# Reading an antibody interface on ribosome-binding factor A

The surface in question is a patch where strand, loop and helix meet. Its strands offer greasy side chains, its loops carry several acids close together, and two helices add more acid at the edge. It belongs to ribosome-binding factor A (RbfA), a bacterial protein that helps the small ribosomal subunit mature. An antibody Fv, made of a VH and a VL domain, is modelled against this patch.

Target, RbfA: MKEETQRQKKINRQLQRDLGEMLQQDGSAIHSGVMFTVTQVRVTADLSIARVYLSLFPADDPEAIVAKVNDAAGELRYNLGKRVRHQLRKVPELHFYLDDSLDYIEKIEDKLNED

Starting binder, VH then VL: VH: QVQLKQSGPGLVQPGGSLSITCTVSGFSLTNYFMHWVRQSPGKGLEWLGVILVGDATAYNTPFTSRLSINKDNSKSQVFFKMNSLQSNDTAIYYCARSRHGDATKLDYWGQGTLVTVSA VL: DIQMTQSPVILSVSPGERVSFSCRASQSISKSLHWYQQRTNGSPRLLIKYALMLHSGIPSRFSGSGSGTDFTLSINSVESEDIADYYCQQFKSMPLTFGAGTKLELK

Co-folded model of the target and the binder:
Amino acid sequence: MKEETQRQKKINRQLQRDLGEMLQQDGSAIHSGVMFTVTQVRVTADLSIARVYLSLFPADDPEAIVAKVNDAAGELRYNLGKRVRHQLRKVPELHFYLDDSLDYIEKIEDKLNED
Amino acid sequence: QVQLKQSGPGLVQPGGSLSITCTVSGFSLTNYFMHWVRQSPGKGLEWLGVILVGDATAYNTPFTSRLSINKDNSKSQVFFKMNSLQSNDTAIYYCARSRHGDATKLDYWGQGTLVTVSA
Amino acid sequence: DIQMTQSPVILSVSPGERVSFSCRASQSISKSLHWYQQRTNGSPRLLIKYALMLHSGIPSRFSGSGSGTDFTLSINSVESEDIADYYCQQFKSMPLTFGAGTKLELK
Repeated sequence: MKEETQRQKKINRQLQRDLGEMLQQDGSAIHSGVMFTVTQVRVTADLSIARVYLSLFPADDPEAIVAKVNDAAGELRYNLGKRVRHQLRKVPELHFYLDDSLDYIEKIEDKLNED
Repeated sequence: QVQLKQSGPGLVQPGGSLSITCTVSGFSLTNYFMHWVRQSPGKGLEWLGVILVGDATAYNTPFTSRLSINKDNSKSQVFFKMNSLQSNDTAIYYCARSRHGDATKLDYWGQGTLVTVSA
Repeated sequence: DIQMTQSPVILSVSPGERVSFSCRASQSISKSLHWYQQRTNGSPRLLIKYALMLHSGIPSRFSGSGSGTDFTLSINSVESEDIADYYCQQFKSMPLTFGAGTKLELK
């Protein structure tokens, strides 16, 4: 399905809040000195996978930091399950991505402002 | 055109509160981080904190108990509030932006707000 | 916190001279450093990003070098409009920190 259901949208918002709180509390154990923000969650209709998009501050190597988060995904999923066990029929696998949606637009704007 | 316009200068009594509004144009606050930095003769440029695209904040440790940064995306405004000011808080206060994919690059700055705390 | 030390405090030069600004970090920050210019009564202006990269709209007479703990900003031929204060800023970790600045002035 190319468009998310209202149920998926509701779950996306719930997971964004829960994962955001978890990373705020425990993110320093993954990578110290960085603030993690969950900017978007996209769950599949069958609840098998949740795609979790992160913004990082500060980050000198954001791709490496996201890789560390993915290495911790199993532990994050386990803890997520404790938070949502009465709300969801199953806990999705977590796949973390760098939210880079603005980088393309900024590169275009920088190009238009040169010369 | 990207612009960050700060509310005018402040005179604050010791123990008082400071509020500065940064009004932005040419970009959306939903897509950028907003930082606050102050500049004083004694300490130079000092990073105070940031509000992220999702409204989460981070503050420099000495300020965590008395600093609050908020925003209203629909009004394109960022609000800086600091309590319990003392004479060593006299400084020029700046808002500055960064994009979330390059969150440390402060590419546009406001004009600055001179804040004087009377002795 | 990562401390940034700039030297010298003041550079006095004639127009056309080459000048270099030094910035040292209290621990390795790789290339996680930006340089800013601030003219009298102005706001800081981003010059060099990631220690080496010229920001859009900045004249090519500016350049940056260094990695780890030692960084240099250079102007290969100073112009009168370059009279300003220059600051380095690390972004390896929170809090973001700045050097105390180097003032460039004309003889």

Residues are numbered sequentially along each chain, not by an antibody scheme. On the target, M35, T37, T39, S55, F57 and L98 lie in strands, while P58 to D60 and D99 to L102 lie in loops. Structures and binding outcomes alike are computed here; none has been measured. Each round mutates the best design so far, called the current lead, and a variant replaces it only if it is predicted to do better. The starting design is the first lead, and the model gives it no placement on the target that can be trusted.

## CDR-L3

Round 1 mutates one residue of CDR-L3, VL M94E, exchanging a long nonpolar side chain for a negatively charged one. The interface score for M94E against the target is likely worse than that of the current lead, so the starting design stays. Neither version has a reliable pose, so no contact can be compared. One plausible reason is charge: a surface already rich in acids is a poor place to add another.

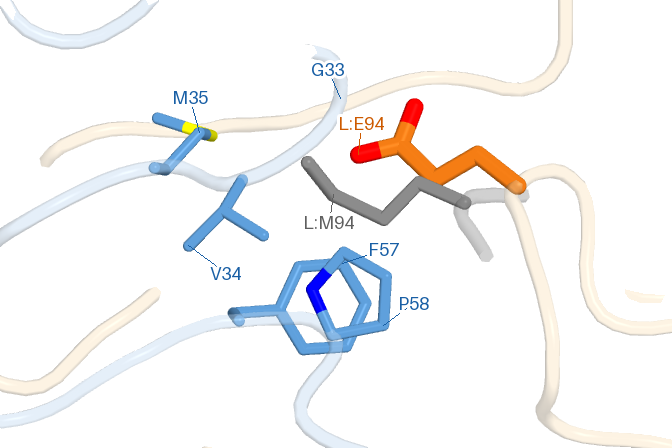
Close-up of VL M94E, old side chain gray and new one orange, with target residues G33, V34, M35, F57 and P58 in blue. Throughout, dashed lines are the polar contacts of just the one model drawn; some don't hold up in repeat predictions, and the text doesn't count them.

## The tip of CDR-H3

Round 2 makes two mutations side by side in CDR-H3, VH R99F and VH H100R. Consider them as a pair, which is predicted to improve binding; it becomes the current lead. A readable pose now appears. F99 lies against the target's D100 and L102, while R100 forms a salt bridge with D99 and, through its own backbone, a hydrogen bond to S55. The attraction between a positive arginine and a negative aspartate probably helps, but the mutations arrived together, so neither can claim the gain.

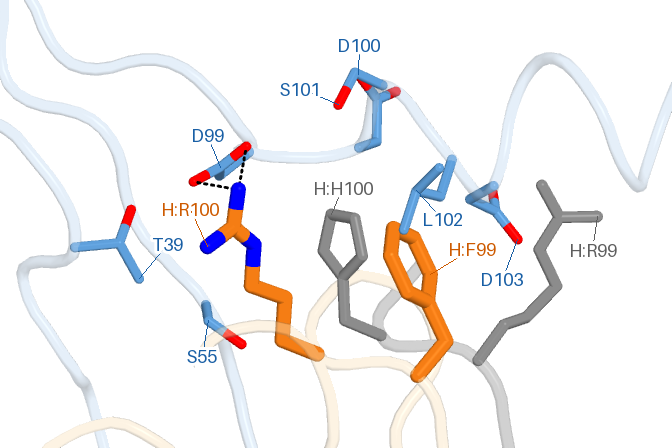
Close-up of VH H100R and R99F with target residues T39, S55, D99, D100, S101, L102 and D103.

Round 3 moves one residue along the loop with VH G101I, giving a bare glycine a branched, nonpolar side chain. G101I was evaluated for its effect on binding to the target, and the predicted call is unfavorable; the round 2 design remains the lead. G101 had only grazed the target's P62, L98, D99 and D100. I101 presses against D100, and VL M94 gains a backbone-to-backbone hydrogen bond with G33, but VH F99 loses its contact with L102. The added bulk may be crowding its neighbor out of place.

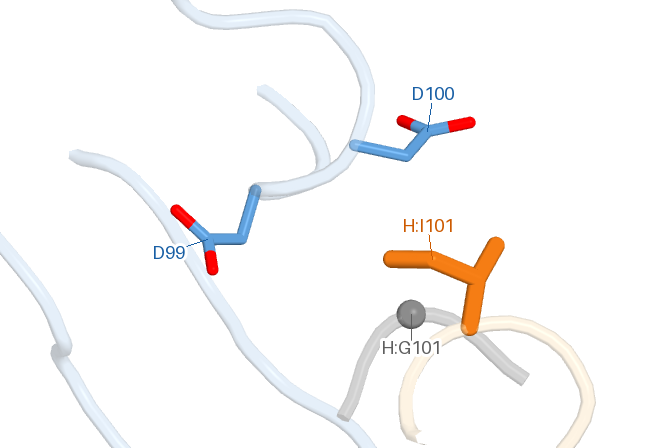
Close-up of VH G101I with target residues D99 and D100.

## CDR-H1 and the neighboring loop

Round 4 turns to CDR-H1 with VH F33H, replacing a purely hydrophobic ring with a smaller, polar one. With F33H, the binder is expected to bind more tightly, and the mutation is carried forward. F33 had rested on the target's F57; H33 instead hydrogen-bonds to S55. Elsewhere, VH R100 gains packing against T39. A likely reason is that histidine can satisfy a polar serine, which phenylalanine's side chain cannot do.

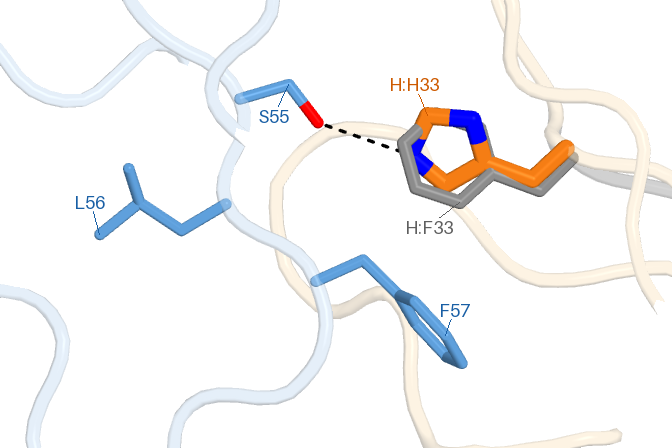
Close-up of VH F33H with target residues S55, L56 and F57.

Round 5 returns to CDR-H3 with VH F99I, trading an aromatic side chain for a smaller aliphatic one. The F99I variant's affinity for the target is estimated to be lower than that of the current lead, which therefore stands. F99 touches D100, L102 and D103 on the target; I99 keeps L102 and D103 but loses D100. Isoleucine is still hydrophobic, so the missing size and aromatic ring are the likelier cause.

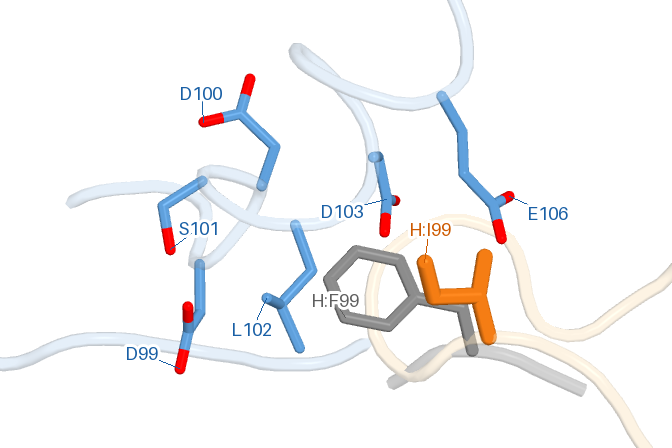
Close-up of VH F99I with target residues D99, D100, S101, L102, D103 and E106.

Round 6 goes back to CDR-H1 with VH H35R, putting a longer, positively charged side chain where a histidine was. The way I see it, H35R is a large predicted loss for binding, and the lead is unchanged. H35 sits against the target's F57. With arginine there, the model no longer offers a dependable pose, so no replacement contact can be described. Placing a long, charged group beside a nonpolar ring probably costs more than it returns.

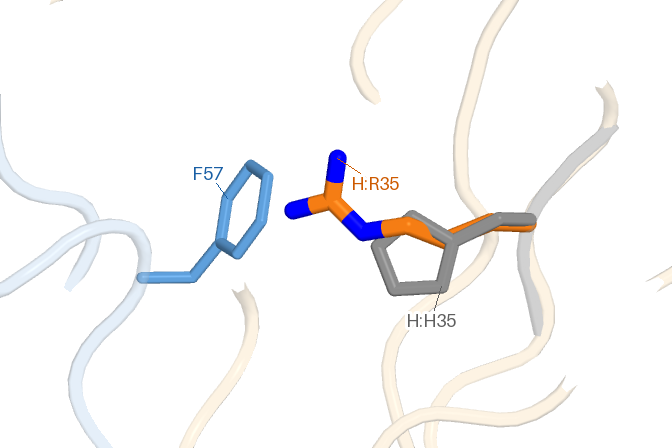
Close-up of VH H35R, the variant laid onto the earlier design's pose, with target residue F57.

## CDR-H2 and CDR-L1

Round 7 combines a mutation in CDR-H2, VH A58V, with one in CDR-H3, VH G101A; both enlarge a small residue. The interface score for the pair against the target is likely far worse than that of the current lead, which is kept. A58 had packed against the target's M35, and G101 had lightly touched L98, D99 and D100. Neither new residue has a pose worth reading. Extra bulk is a reasonable suspect, but this round cannot say at which position.

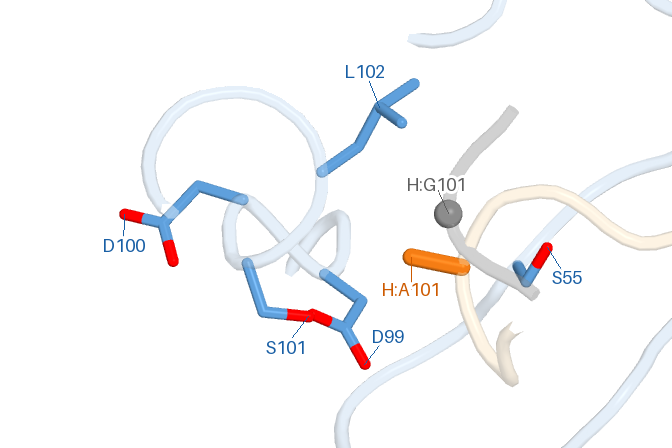
Close-up of VH G101A with target residues S55, D99, D100, S101 and L102.

Round 8 crosses to CDR-L1 with VL S32A, which removes a hydroxyl and little else. Consider S32A, which is predicted to improve binding by a wide margin; it joins the lead. The mutated position hardly explains this, since serine and alanine both just brush the target's D60. The visible changes are in VH: N31 gains a hydrogen bond to E106, and the R100 side chain gains one to the backbone of S101 while giving up its packing on T39. How a change in VL would produce them is not clear from the contacts.

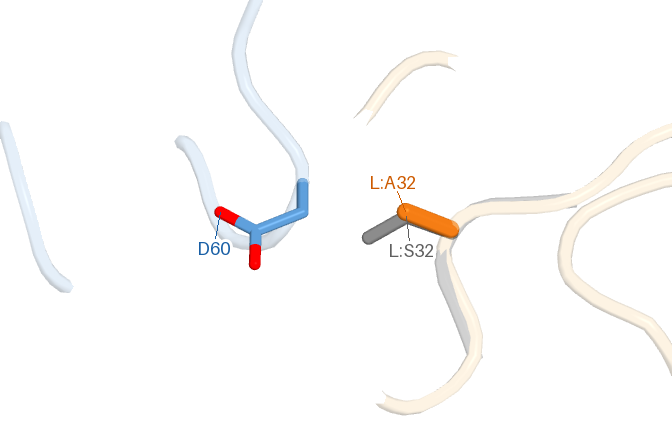
Close-up of VL S32A, the old binder laid onto the new pose, with target residue D60.

Round 9 mutates CDR-H2 with VH A56D, placing an acid where there was a small nonpolar residue. A56D was evaluated for its effect on binding to the target, and the predicted call is strongly unfavorable, so the round 8 design stays in front. A56 makes slight contact with the target's M35; D56 makes slight contact with M35 and Q24. Meanwhile, the two hydrogen bonds gained in round 8, from N31 to E106 and from R100 to the S101 backbone, both vanish. A negative charge beside methionine has no obvious partner, which may be part of the cost.

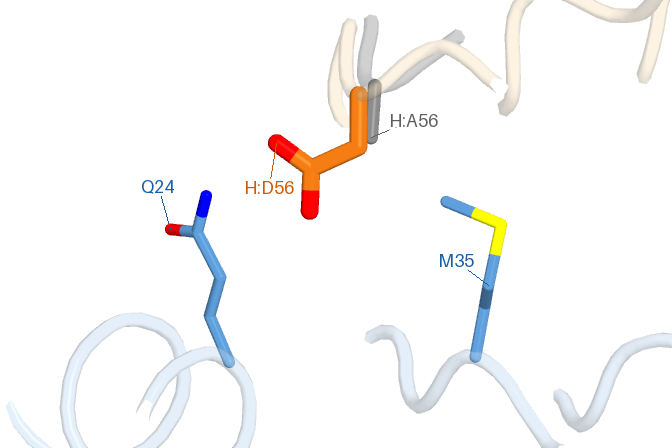
Close-up of VH A56D with target residues Q24 and M35.

## The base and tip of CDR-H3

Round 10 makes the small change VH A103S in CDR-H3, adding a single hydroxyl. With A103S, the binder is expected to bind more tightly, and the mutation is kept. A103 packs on the target's F57. S103 retains that contact and adds a hydrogen bond from its side chain to the backbone of L56. Serine is probably small enough to fit where alanine did, with a polar group to spare.

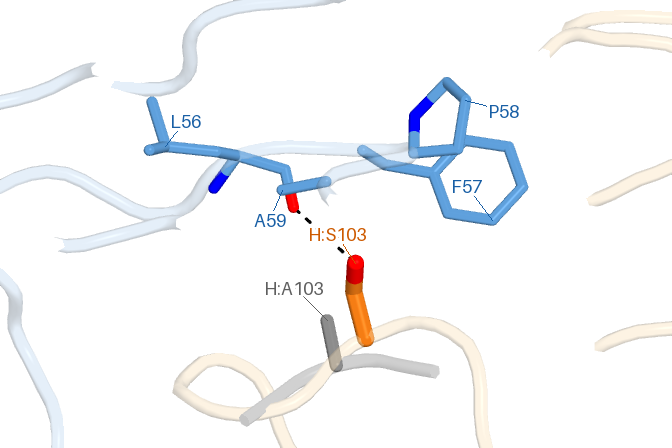
Close-up of VH A103S with target residues L56, F57, P58 and A59.

Round 11 revisits the loop's glycine with VH G101S, which introduces a small polar side chain. The G101S variant's affinity for the target is estimated to be far lower than that of the current lead, so the round 10 design holds its place. G101 skims P62, L98, D99 and D100, whereas S101 of the binder packs on D100. In exchange, VH F99 loses its own contact with D100, and R100 loses both its packing on D99 and its hydrogen bond to that residue's backbone. Even a small side chain seems to take up room that its neighbors use.

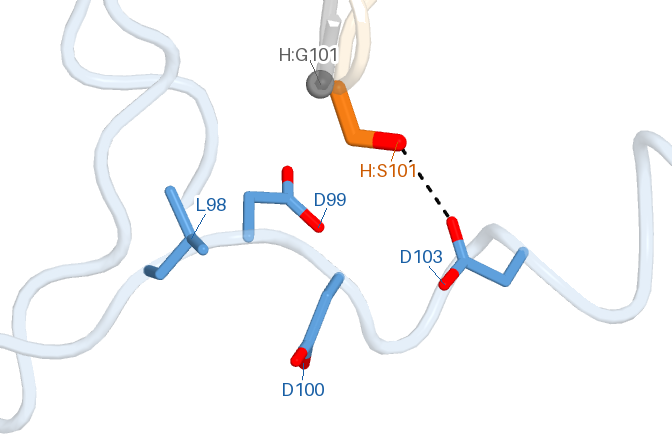
Close-up of VH G101S with target residues L98, D99, D100 and D103.

## Where CDR-H2, CDR-H3 and CDR-L3 share the surface

Round 12 pairs VH L52V in CDR-H2 with VH F99T in CDR-H3, shortening one hydrophobic side chain and replacing an aromatic one with a small polar one. The way I see it, this pair is a large predicted loss for binding, and the lead does not move. L52 packs on the target's M35 and F57; V52 reaches only M35. F99 gives up D100 and L102, and T99 hydrogen-bonds to D103 instead. VH Y32 picks up L102, and G101 gains a backbone-to-backbone hydrogen bond with D99, but R100 loses its bond to the D99 backbone. Lost hydrophobic cover is the likely theme, though the two mutations cannot be separated.

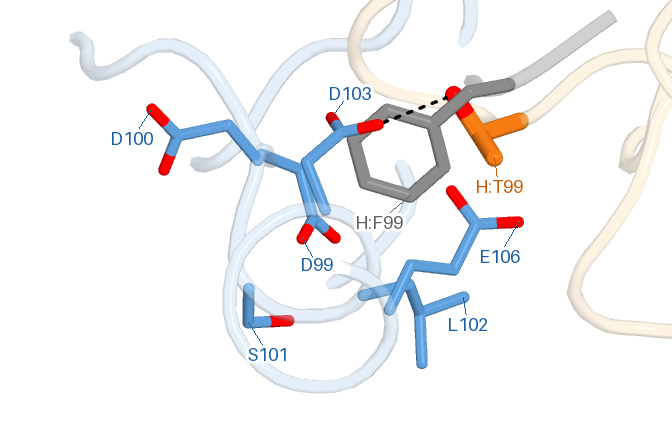
Close-up of VH F99T with target residues D99, D100, S101, L102, D103 and E106.

Round 13 joins VH R100K in CDR-H3 to VL L96W in CDR-L3, keeping the positive charge at one site and enlarging a hydrophobic residue at the other. The interface score for the pair against the target is likely worse than that of the current lead, which is retained. K100 keeps the salt bridge with D99, the backbone hydrogen bond to S55 and the bond to the S101 backbone, but not the one to the D99 backbone. W96 packs on F57, as L96 did. VH S28 and VL S56 gain contacts with E106 and E114, while VH A58, VH T104 and VL F91 lose theirs with M35, P58 and A59. Lysine has fewer hydrogen-bonding groups than arginine, which may matter, but the tryptophan could equally be responsible.

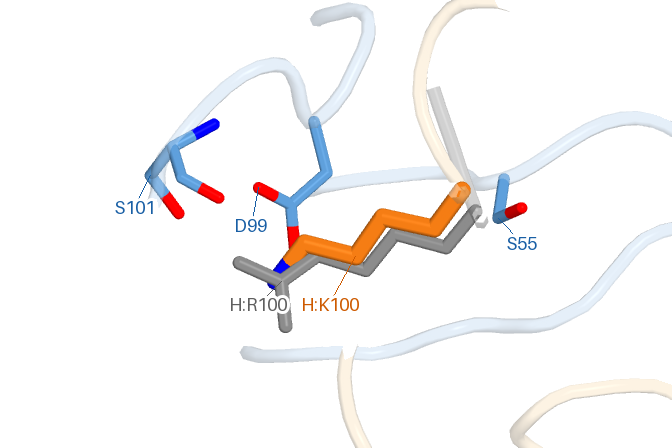
Close-up of VH R100K with target residues S55, D99 and S101.

Round 14 mutates CDR-H2 with VH L52G, removing a whole hydrophobic side chain. Consider L52G, which is predicted to worsen binding severely; the lead is untouched. L52 covers the target's M35 and F57, and with glycine the model finds no pose to trust. Glycine has no side chain with which to cover those two residues, and that is probably the heart of it.

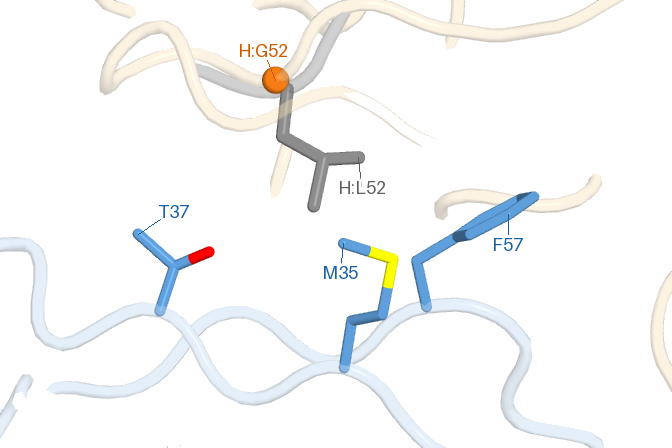
Close-up of VH L52G, the variant laid onto the earlier design's pose, with target residues M35, T37 and F57.

Round 15 tests VH F99V in CDR-H3, another exchange of the aromatic ring for a small aliphatic group. F99V was evaluated for its effect on binding to the target, and the predicted call is strongly unfavorable. V99 keeps L102 but loses D100, and R100 loses its hydrogen bond to the D99 backbone. New contacts do appear: R100 packs on L102, and both VH K105 and VL K49 form salt bridges with E106. They evidently do not compensate in the prediction, perhaps because valine is too small to replace phenylalanine's cover.

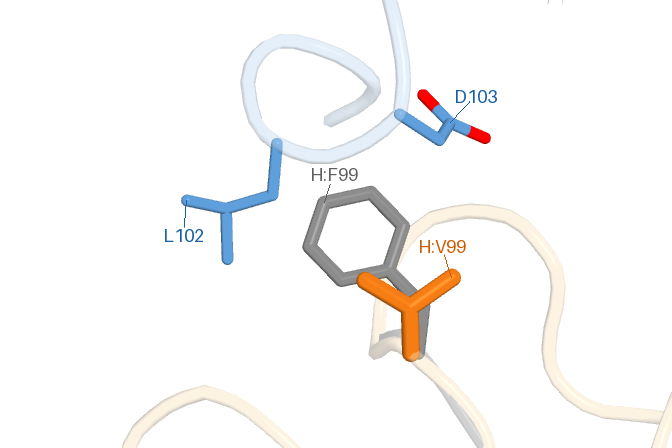
Close-up of VH F99V, the old binder laid onto the new pose, with target residues L102 and D103.

## The design that stands

The best design overall is the one from round 10, carrying VH F33H, R99F, H100R and A103S together with VL S32A. It is predicted to bind far better than the starting design, and its modelled pose is a confident one.

Final binder, VH then VL: VH: QVQLKQSGPGLVQPGGSLSITCTVSGFSLTNYHMHWVRQSPGKGLEWLGVILVGDATAYNTPFTSRLSINKDNSKSQVFFKMNSLQSNDTAIYYCARSFRGDSTKLDYWGQGTLVTVSA VL: DIQMTQSPVILSVSPGERVSFSCRASQSISKALHWYQQRTNGSPRLLIKYALMLHSGIPSRFSGSGSGTDFTLSINSVESEDIADYYCQQFKSMPLTFGAGTKLELK

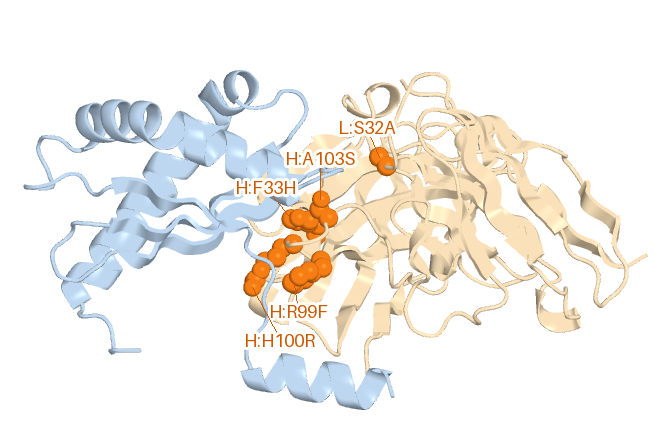
The whole final complex, target pale blue and binder pale orange, with the side chains that differ from the start shown as orange spheres.

## What this target wants from a binder

The predictions favor a hydrophobic center built around the target's F57 and M35. VH H35, W47, V50 and L52 and VL M94 and L96 all pack on F57, with L52, M94 and VH A58 also covering M35. Position 52 should stay large and nonpolar: glycine alone is predicted to be very costly, and valine also fared badly, though only alongside F99T. Charge is best kept out of this region, as H35R, A56D and M94E each suggest. At A58, small is the safer choice, but valine was tried only together with G101A.

Around that center, the predictions favor modest polar groups that meet the strand: H33 bonding to S55, and S103 bonding to the L56 backbone while still touching F57.

The acidic loop calls for a different chemistry. R100 answers D99 with positive charge and also bonds to nearby backbone; lysine keeps the charge, but its one trial was clouded by L96W. VL K92 makes a similar salt bridge with D60. F99 should remain aromatic, since isoleucine and valine each look worse alone, and threonine did so in a pair. Between these neighbors, G101 is best left bare: isoleucine and serine are each predicted to hurt, and alanine appeared only in a losing pair. The benefit of VL S32A is large in the prediction but poorly explained, so it is better treated as an observation than as a rule.